Biochemist: Which surface does this nanobody cover on its target, a NinX family phage protein from Klebsiella?

The target is: MVKVKTADLTGRALDWAAFCAAWPGATPTIEVYPTSKVNTGLGEIDVPGGVALSYEGSYRWKDYWRPTKNWEQAGRLIDRFDIDINPTYPGYFACAKMGMRASGDTRLIAVCRALVLAKLGDEVDIPDELID

The starting nanobody is: EVQLQASGGGLVQAGGSLRLSCAASGSLSGEVIMAWYRQSPGKERELVAKSFDDRTYYADSVKGRFTISNDAAKNTVDLQMNSLKPEDTAVYYCNALILEPDSGTVSHTDVWGQGTQVTVSS

Structure prediction before any mutation:
Amino acid sequence: MVKVKTADLTGRALDWAAFCAAWPGATPTIEVYPTSKVNTGLGEIDVPGGVALSYEGSYRWKDYWRPTKNWEQAGRLIDRFDIDINPTYPGYFACAKMGMRASGDTRLIAVCRALVLAKLGDEVDIPDELID
Amino acid sequence: EVQLQASGGGLVQAGGSLRLSCAASGSLSGEVIMAWYRQSPGKERELVAKSFDDRTYYADSVKGRFTISNDAAKNTVDLQMNSLKPEDTAVYYCNALILEPDSGTVSHTDVWGQGTQVTVSS
Repeated sequence: MVKVKTADLTGRALDWAAFCAAWPGATPTIEVYPTSKVNTGLGEIDVPGGVALSYEGSYRWKDYWRPTKNWEQAGRLIDRFDIDINPTYPGYFACAKMGMRASGDTRLIAVCRALVLAKLGDEVDIPDELID
Repeated sequence: EVQLQASGGGLVQAGGSLRLSCAASGSLSGEVIMAWYRQSPGKERELVAKSFDDRTYYADSVKGRFTISNDAAKNTVDLQMNSLKPEDTAVYYCNALILEPDSGTVSHTDVWGQGTQVTVSS
């Protein structure tokens, strides 16, 4: 676990924190995968190694969590938590709780940081696997 | 079940520009590599550009002229093609390689859209 300021959260660490903020007491599964080559019908495609976040979705389906990149997932957070988004220079502000705003380079980053700020505070403990 | 639809092709004079869009018919789950390929008559389909987690790759023949980008609001992956040349004439196809990591292994699904014709005249 590494302590990170909410305003500095990015990537999968921010995705992870947003999940924990949205569902208190739950965490997604951290899926670490290696760099590999994948054979398609047109030949090999290079796949860099990385980290994905998974959870058990509706009726035992495994789903993958990335609200910082997935508008549908972020949109559900916006609706559920009544999150406001406003443009600024540069980037965006978002607010999930009155008087507690967060910023981000994209709307989705701002939304996720705002939710984390409102629910978990201005610092979060992040699993080592999610730290670059 | 995800389906991809490529659009935006057409006829353009050399030096011109076109913007292609690749729309997904459902929510893409997992780690997704989006790519554009092209195929000229009598040739094999070749990679033009790919995008994965803010990283991009371009074929040497298009680098500096083409830009791949995501539009999260429209759920599309676009290919901006500038300074078009007659040799860019081809059918352009979009592709999604969907990775589903699970317990240290990765399964994958390879999804292809129908092509869109791009014709660049002299």

Structural biologist: It covers exposed strands and loops, where hydrophobic and aromatic side chains lie beside charged ones, and the edges of nearby helices. Every structure and binding effect here comes from prediction, not laboratory measurement. Numbering runs sequentially along each chain, without an antibody scheme. Mutated residues are always the binder's, and the partners they contact are the target's.

Biochemist: Take the starting design as the baseline. Ser27 in CDR1 hydrogen-bonds to target Glu72. Asp102 in CDR3 forms a salt bridge with Lys62 but sits near the like-charged target Glu31. Do Ser27→Pro and Asp102→Trp help, hurt or make no difference?

Structural biologist: They are predicted to hurt, so the baseline stays. Trp102 rests against Lys62, while Pro27 finds no stable partner. Losing the serine's hydrogen bond and the aspartate's salt bridge may outweigh the new packing.

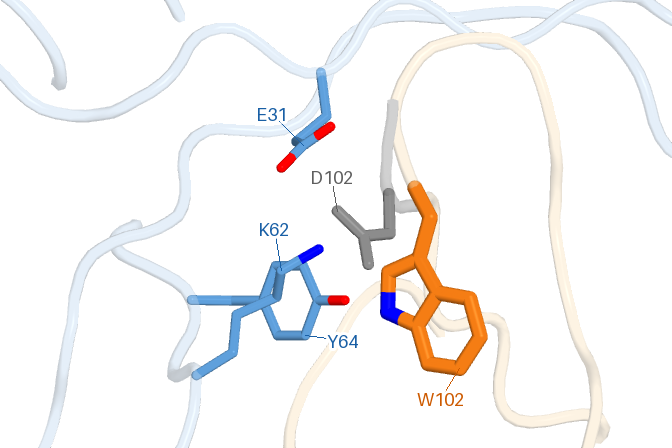
Asp102→Trp near target Glu31, Lys62 and Tyr64, with the old side chain gray, the new one orange and target residues blue. Only one of the repeated predictions is pictured each time, with dashes for its possible hydrogen bonds; the text goes by what most predictions agree on, which may be fewer bonds.

Biochemist: Now pair Asp102→Trp with Ser103→Arg, whose serine hydrogen-bonds through its backbone to target Glu31. Would you expect that to help engagement?

Structural biologist: Yes, it should help, and this variant becomes the baseline. Trp102 lies against Ser54, Glu56, Trp61 and Lys62. Arg103 keeps the backbone bond and adds a salt bridge to target Glu31. Replacing repulsion with attraction probably suits this acidic spot, though the tryptophan's share is uncertain, since it also appears in the previous variant.

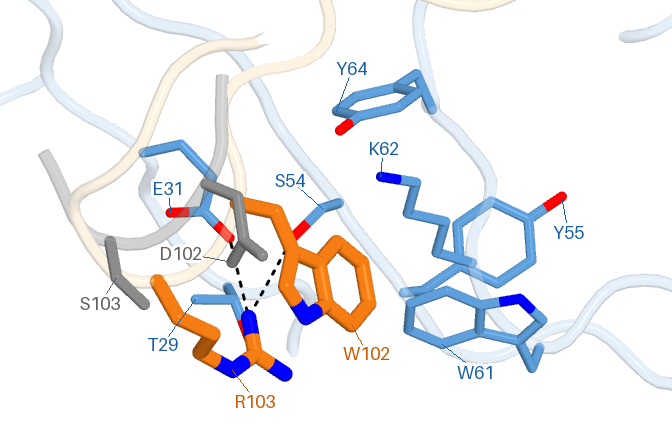
Asp102→Trp and Ser103→Arg near target Glu31, Ser54, Trp61 and Lys62.

Biochemist: With those contacts in place, what is the impact of Trp102→Thr and Arg103→Gly on binding strength?

Structural biologist: Predicted strength decreases, and we keep the baseline. Thr102 hydrogen-bonds to Tyr64 and Gly103 retains the backbone bond, but the aromatic packing and salt bridge disappear. That suggests the side chains matter here, beyond the backbone.

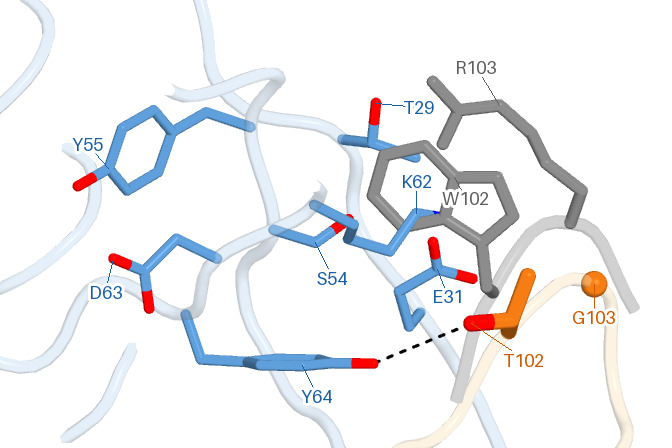
Trp102→Thr and Arg103→Gly near target Glu31, Ser54, Lys62 and Tyr64.

Biochemist: The binder's own Glu31, in CDR1, pairs with Arg12 and Arg66 and touches Tyr33 and Ala52. If I introduce Glu31→Ser with Arg103→Ile, replacing the arginine that pairs with the target's Glu31, does binding go down?

Structural biologist: Yes, predicted binding drops sharply, and no reliable pose emerges. Serine offers little packing surface and isoleucine cannot pair with an acid, but either explanation is conjecture.

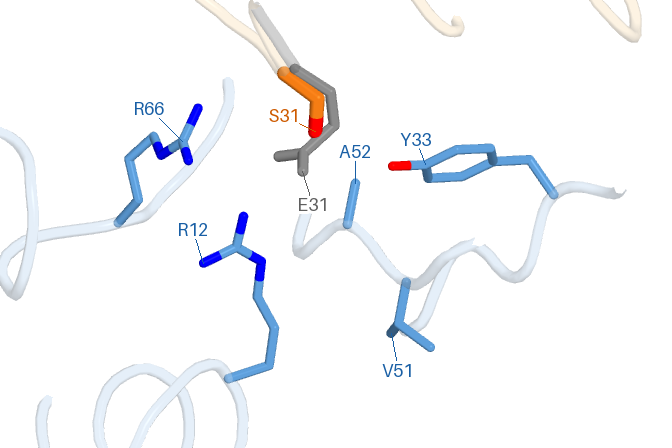
Glu31→Ser overlaid on the baseline pose, near target Arg12, Tyr33, Ala52 and Arg66.

Biochemist: Phe52 in CDR2 contacts target Tyr33 and Pro48. Pro101 in CDR3 sits against Tyr33, Ala52 and Tyr64, with a backbone hydrogen bond to Tyr64. Is Phe52→Trp with Pro101→Lys a gain in affinity?

Structural biologist: No, predicted affinity falls greatly, and the binder cannot be placed with confidence. A flexible, charged lysine may fit poorly between the tyrosines, or the larger ring may crowd its neighbors.

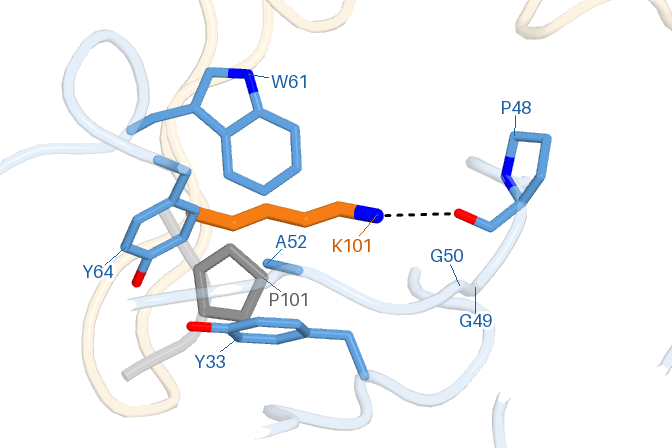
Pro101→Lys near target Tyr33, Ala52 and Tyr64.

Biochemist: Asp54 in CDR2 forms a salt bridge with Lys69, and Leu99 in CDR3 contacts Val47. How do you rate Asp54→Glu with Leu99→Val?

Structural biologist: They hurt badly in the prediction, leaving no dependable pose. Both preserve chemical character, so reach may be the issue: glutamate carries the charge farther out, and valine is shorter than leucine.

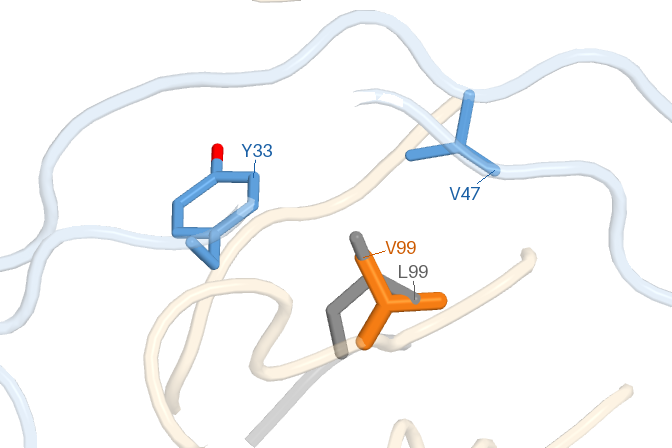
Leu99→Val overlaid on the baseline pose, near target Tyr33 and Val47.

Biochemist: Binder Asp53 pairs with Arg12, next to the Asp54 bridge to Lys69. Should Asp53→Thr with Asp54→Val help the binder engage?

Structural biologist: No, they should hinder it severely, and the predicted placement is unreliable. Stripping both negative charges from a loop facing a basic patch is a plausible cause.

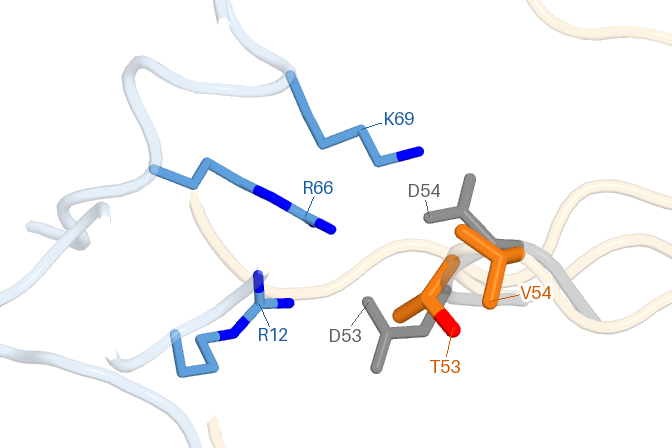
Asp53→Thr and Asp54→Val overlaid on the baseline pose, near target Arg12, Arg66 and Lys69.

Biochemist: In CDR1, Ser29 hydrogen-bonds to Asp63, and binder Glu31 still has its arginine partners and its packing. What do Ser29→His and Glu31→Pro do to binding strength?

Structural biologist: Predicted strength increases, making this the new baseline. His29 hydrogen-bonds to Asp63, Glu72 and Gln73 and also nestles against Tyr64. Pro31 gives up the salt bridges but keeps contact with Tyr33 and Ala52. Histidine probably reaches polar partners that serine cannot, and proline may stiffen the loop, though their contributions cannot be separated. The acid at binder position 31 seems dispensable in this setting.

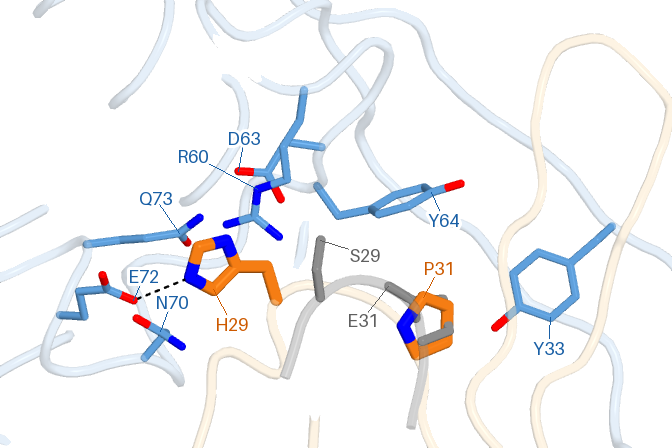
Ser29→His and Glu31→Pro near target Tyr33, Asp63, Tyr64, Glu72 and Gln73.

Biochemist: Asp53 now pairs with Arg66, and Pro101 touches target Glu31, Tyr33 and Tyr64. If I introduce Asp53→Asn and Pro101→His, does binding go down?

Structural biologist: Yes, it is predicted to drop steeply, and the binder adopts a different pose. Asn53 has no consistent partner, while His101 moves to Thr35, Ser36 and Gly49, hydrogen-bonding to Ser36 and the Pro48 backbone. These new contacts apparently do not compensate for the original ones.

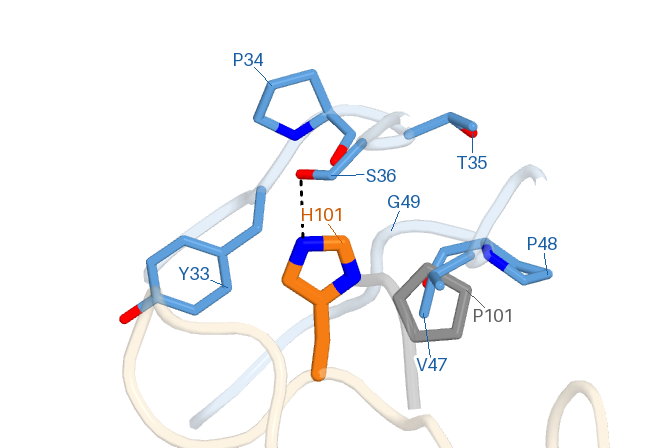
Pro101→His near target Thr35, Ser36, Pro48 and Gly49, with the baseline binder overlaid on the variant's pose.

Biochemist: Leu28 in CDR1 only grazes Asn70, while Leu99 lies against Tyr33 and Val47. Would Leu28→Tyr with Leu99→Trp raise affinity?

Structural biologist: No, computed affinity is much lower, with no trustworthy pose. Tryptophan may be too bulky for the space that leucine fills, although the tyrosine could also contribute.

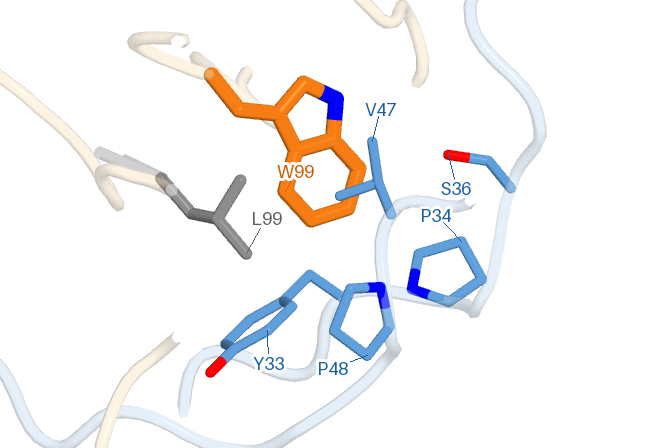
Leu99→Trp near target Tyr33, Ser36 and Val47.

Biochemist: Consider Ser27→Tyr, at the serine bonded to Glu72, with Leu99→Pro at that same hydrophobic contact. Helpful, harmful or neutral?

Structural biologist: Very harmful, by prediction, and the complex is left unresolved. Proline shortens the side chain and constrains the backbone. Smaller, larger and more rigid replacements for Leu99 have all fared poorly, hinting at a close fit, though each comes with another mutation.

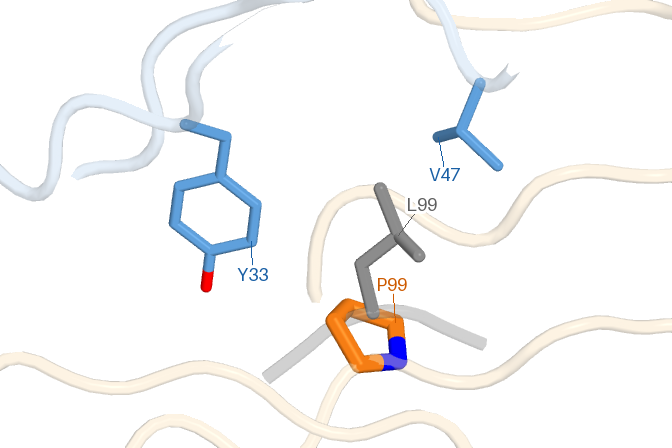
Leu99→Pro near target Tyr33 and Val47.

Biochemist: Beside Pro101 and its tyrosine partners, Trp102 now covers Ser54, Tyr55, Glu56 and Lys62. Would you expect Pro101→Phe with Trp102→Val to help?

Structural biologist: No, engagement should be far poorer, and no convincing pose appears. Phenylalanine may disturb the loop shape that proline sets, while valine cannot cover the tryptophan's broad footprint.

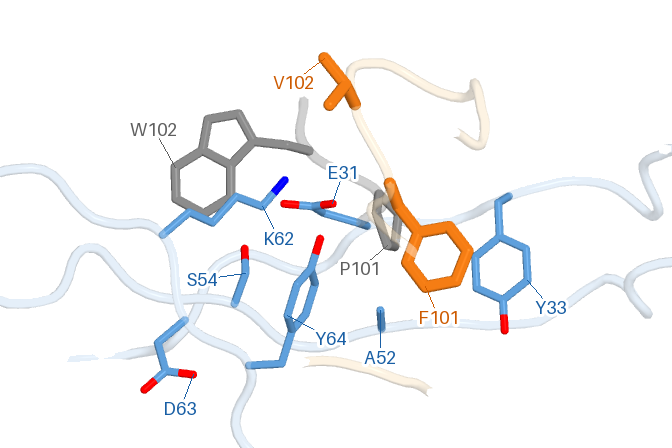
Pro101→Phe and Trp102→Val near target Tyr33, Ser54, Lys62 and Tyr64.

Biochemist: Binder Ile33 in CDR1 contacts Val47, and Gly104 in CDR3 just brushes target Glu31. How do Ile33→Val and Gly104→Arg affect binding strength?

Structural biologist: Predicted strength decreases greatly, with the binder's position uncertain. The old contacts do not explain so large a change. Perhaps the loop needs glycine's backbone freedom.

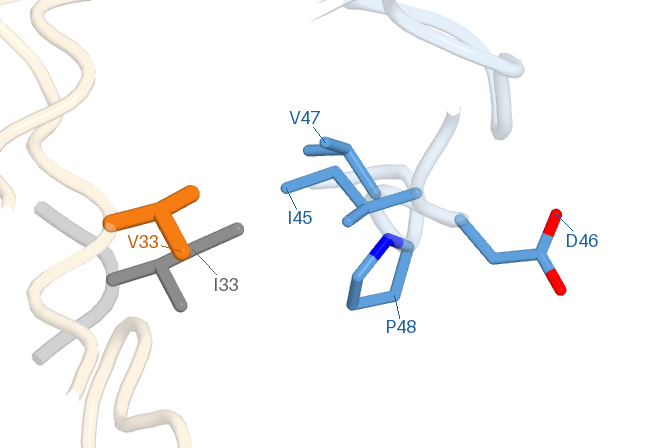
Ile33→Val near target Ile45, Asp46, Val47 and Pro48.

Biochemist: His29 bonds to Asp63, Glu72 and Gln73, and His108 in CDR3 touches Val38. If I make His29→Gln and His108→Ile, does binding go down?

Structural biologist: Yes, modelled binding drops a long way. Ile108 still contacts Val38, but Gln29 only skims the target and loses the hydrogen bonds. Binder Pro101 also shifts its backbone bond from Tyr64 to Lys62. The contacts point toward position 29, where a flexible amide may not substitute for the histidine ring.

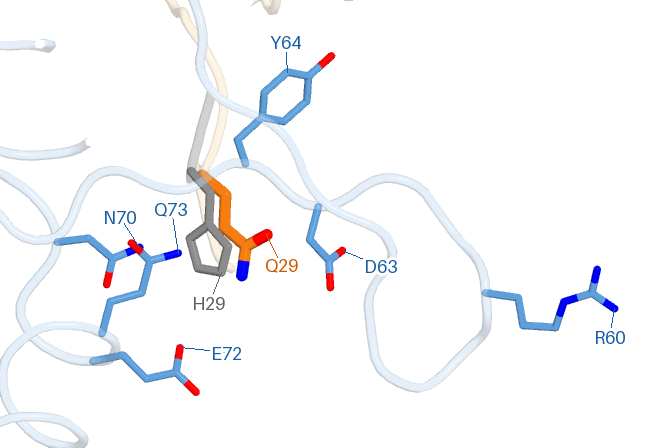
His29→Gln near target Asp63, Tyr64, Glu72 and Gln73.

Biochemist: Phe52 still rests on Tyr33 and Pro48, and Pro101 on target Glu31, Tyr33 and Tyr64. Is Phe52→Tyr with Pro101→Ile an affinity gain?

Structural biologist: No, predicted affinity is greatly reduced. Tyr52 hydrogen-bonds to Tyr33 and keeps Pro48. Ile101 makes backbone bonds to Lys62 and Tyr64 but packs only against Tyr33, and binder Glu100 loses its salt bridge with Lys62. Extra hydrogen bonds seemingly cannot replace the proline's fit, though the contacts only partly explain the fall.

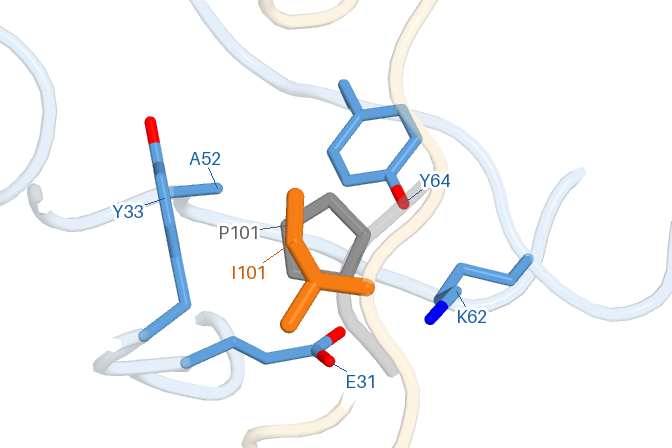
Pro101→Ile near target Glu31, Tyr33, Lys62 and Tyr64.

Biochemist: Arg55 in CDR2 leans on Pro48. How would you rate Arg55→Trp together with Pro101→His, at the proline between the target's tyrosines?

Structural biologist: The pair is predicted to hurt greatly, and gives no credible pose. Every variant lacking Pro101 fares far worse, which suggests its compact ring matters, although none changes it alone.

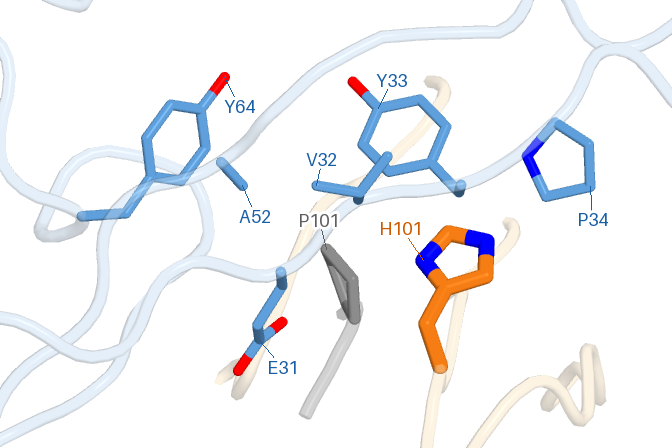
Pro101→His near target Glu31, Tyr33, Ala52 and Tyr64.

Biochemist: Which design comes out best overall?

Structural biologist: The baseline carrying Ser29→His, Glu31→Pro, Asp102→Trp and Ser103→Arg. It is predicted to bind far better than the start, with moderate confidence in its interface.

Its sequence is: EVQLQASGGGLVQAGGSLRLSCAASGSLHGPVIMAWYRQSPGKERELVAKSFDDRTYYADSVKGRFTISNDAAKNTVDLQMNSLKPEDTAVYYCNALILEPWRGTVSHTDVWGQGTQVTVSS

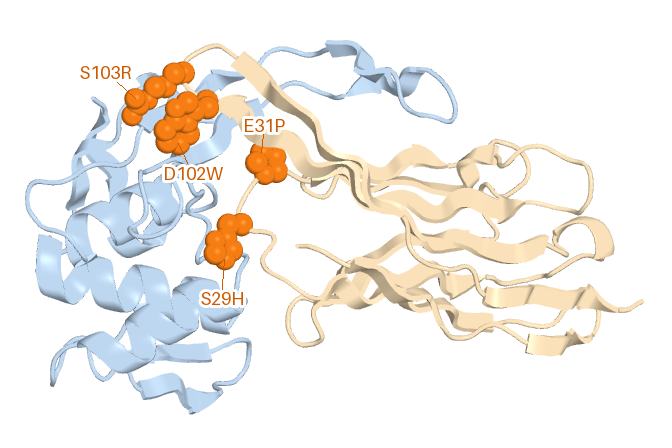
The whole final complex, with the target pale blue, the binder pale orange and side chains that differ from the start as orange spheres.

Biochemist: So what does this target want from a binder?

Structural biologist: The predictions favor a closely fitted hydrophobic center. Binder Pro101 sits against target Tyr33 and Tyr64, Pro31 against Tyr33 and Ala52, Ile33 and Leu99 against Val47, and Phe52 against Pro48. Framework Tyr37, Arg45 and Trp112 surround target Leu42, though no variant probes them.

Around that center, they favor matched charges and well-placed rings. Binder Asp53 and Asp54 face target Arg66 and Lys69, while Ser27 and His29 supply hydrogen bonds around Glu72. Trp102 covers the stretch from Ser54 to Glu56 as well as Lys62. Arg103 suits the acidic edge, where it now pairs with Glu56 and keeps its backbone bond to target Glu31.

They disfavor replacing Pro101 or His29, resizing Leu99, neutralizing the CDR2 aspartates, and shrinking positions 102 and 103. Because the mutations all come in pairs, each preference remains an inference about a single position.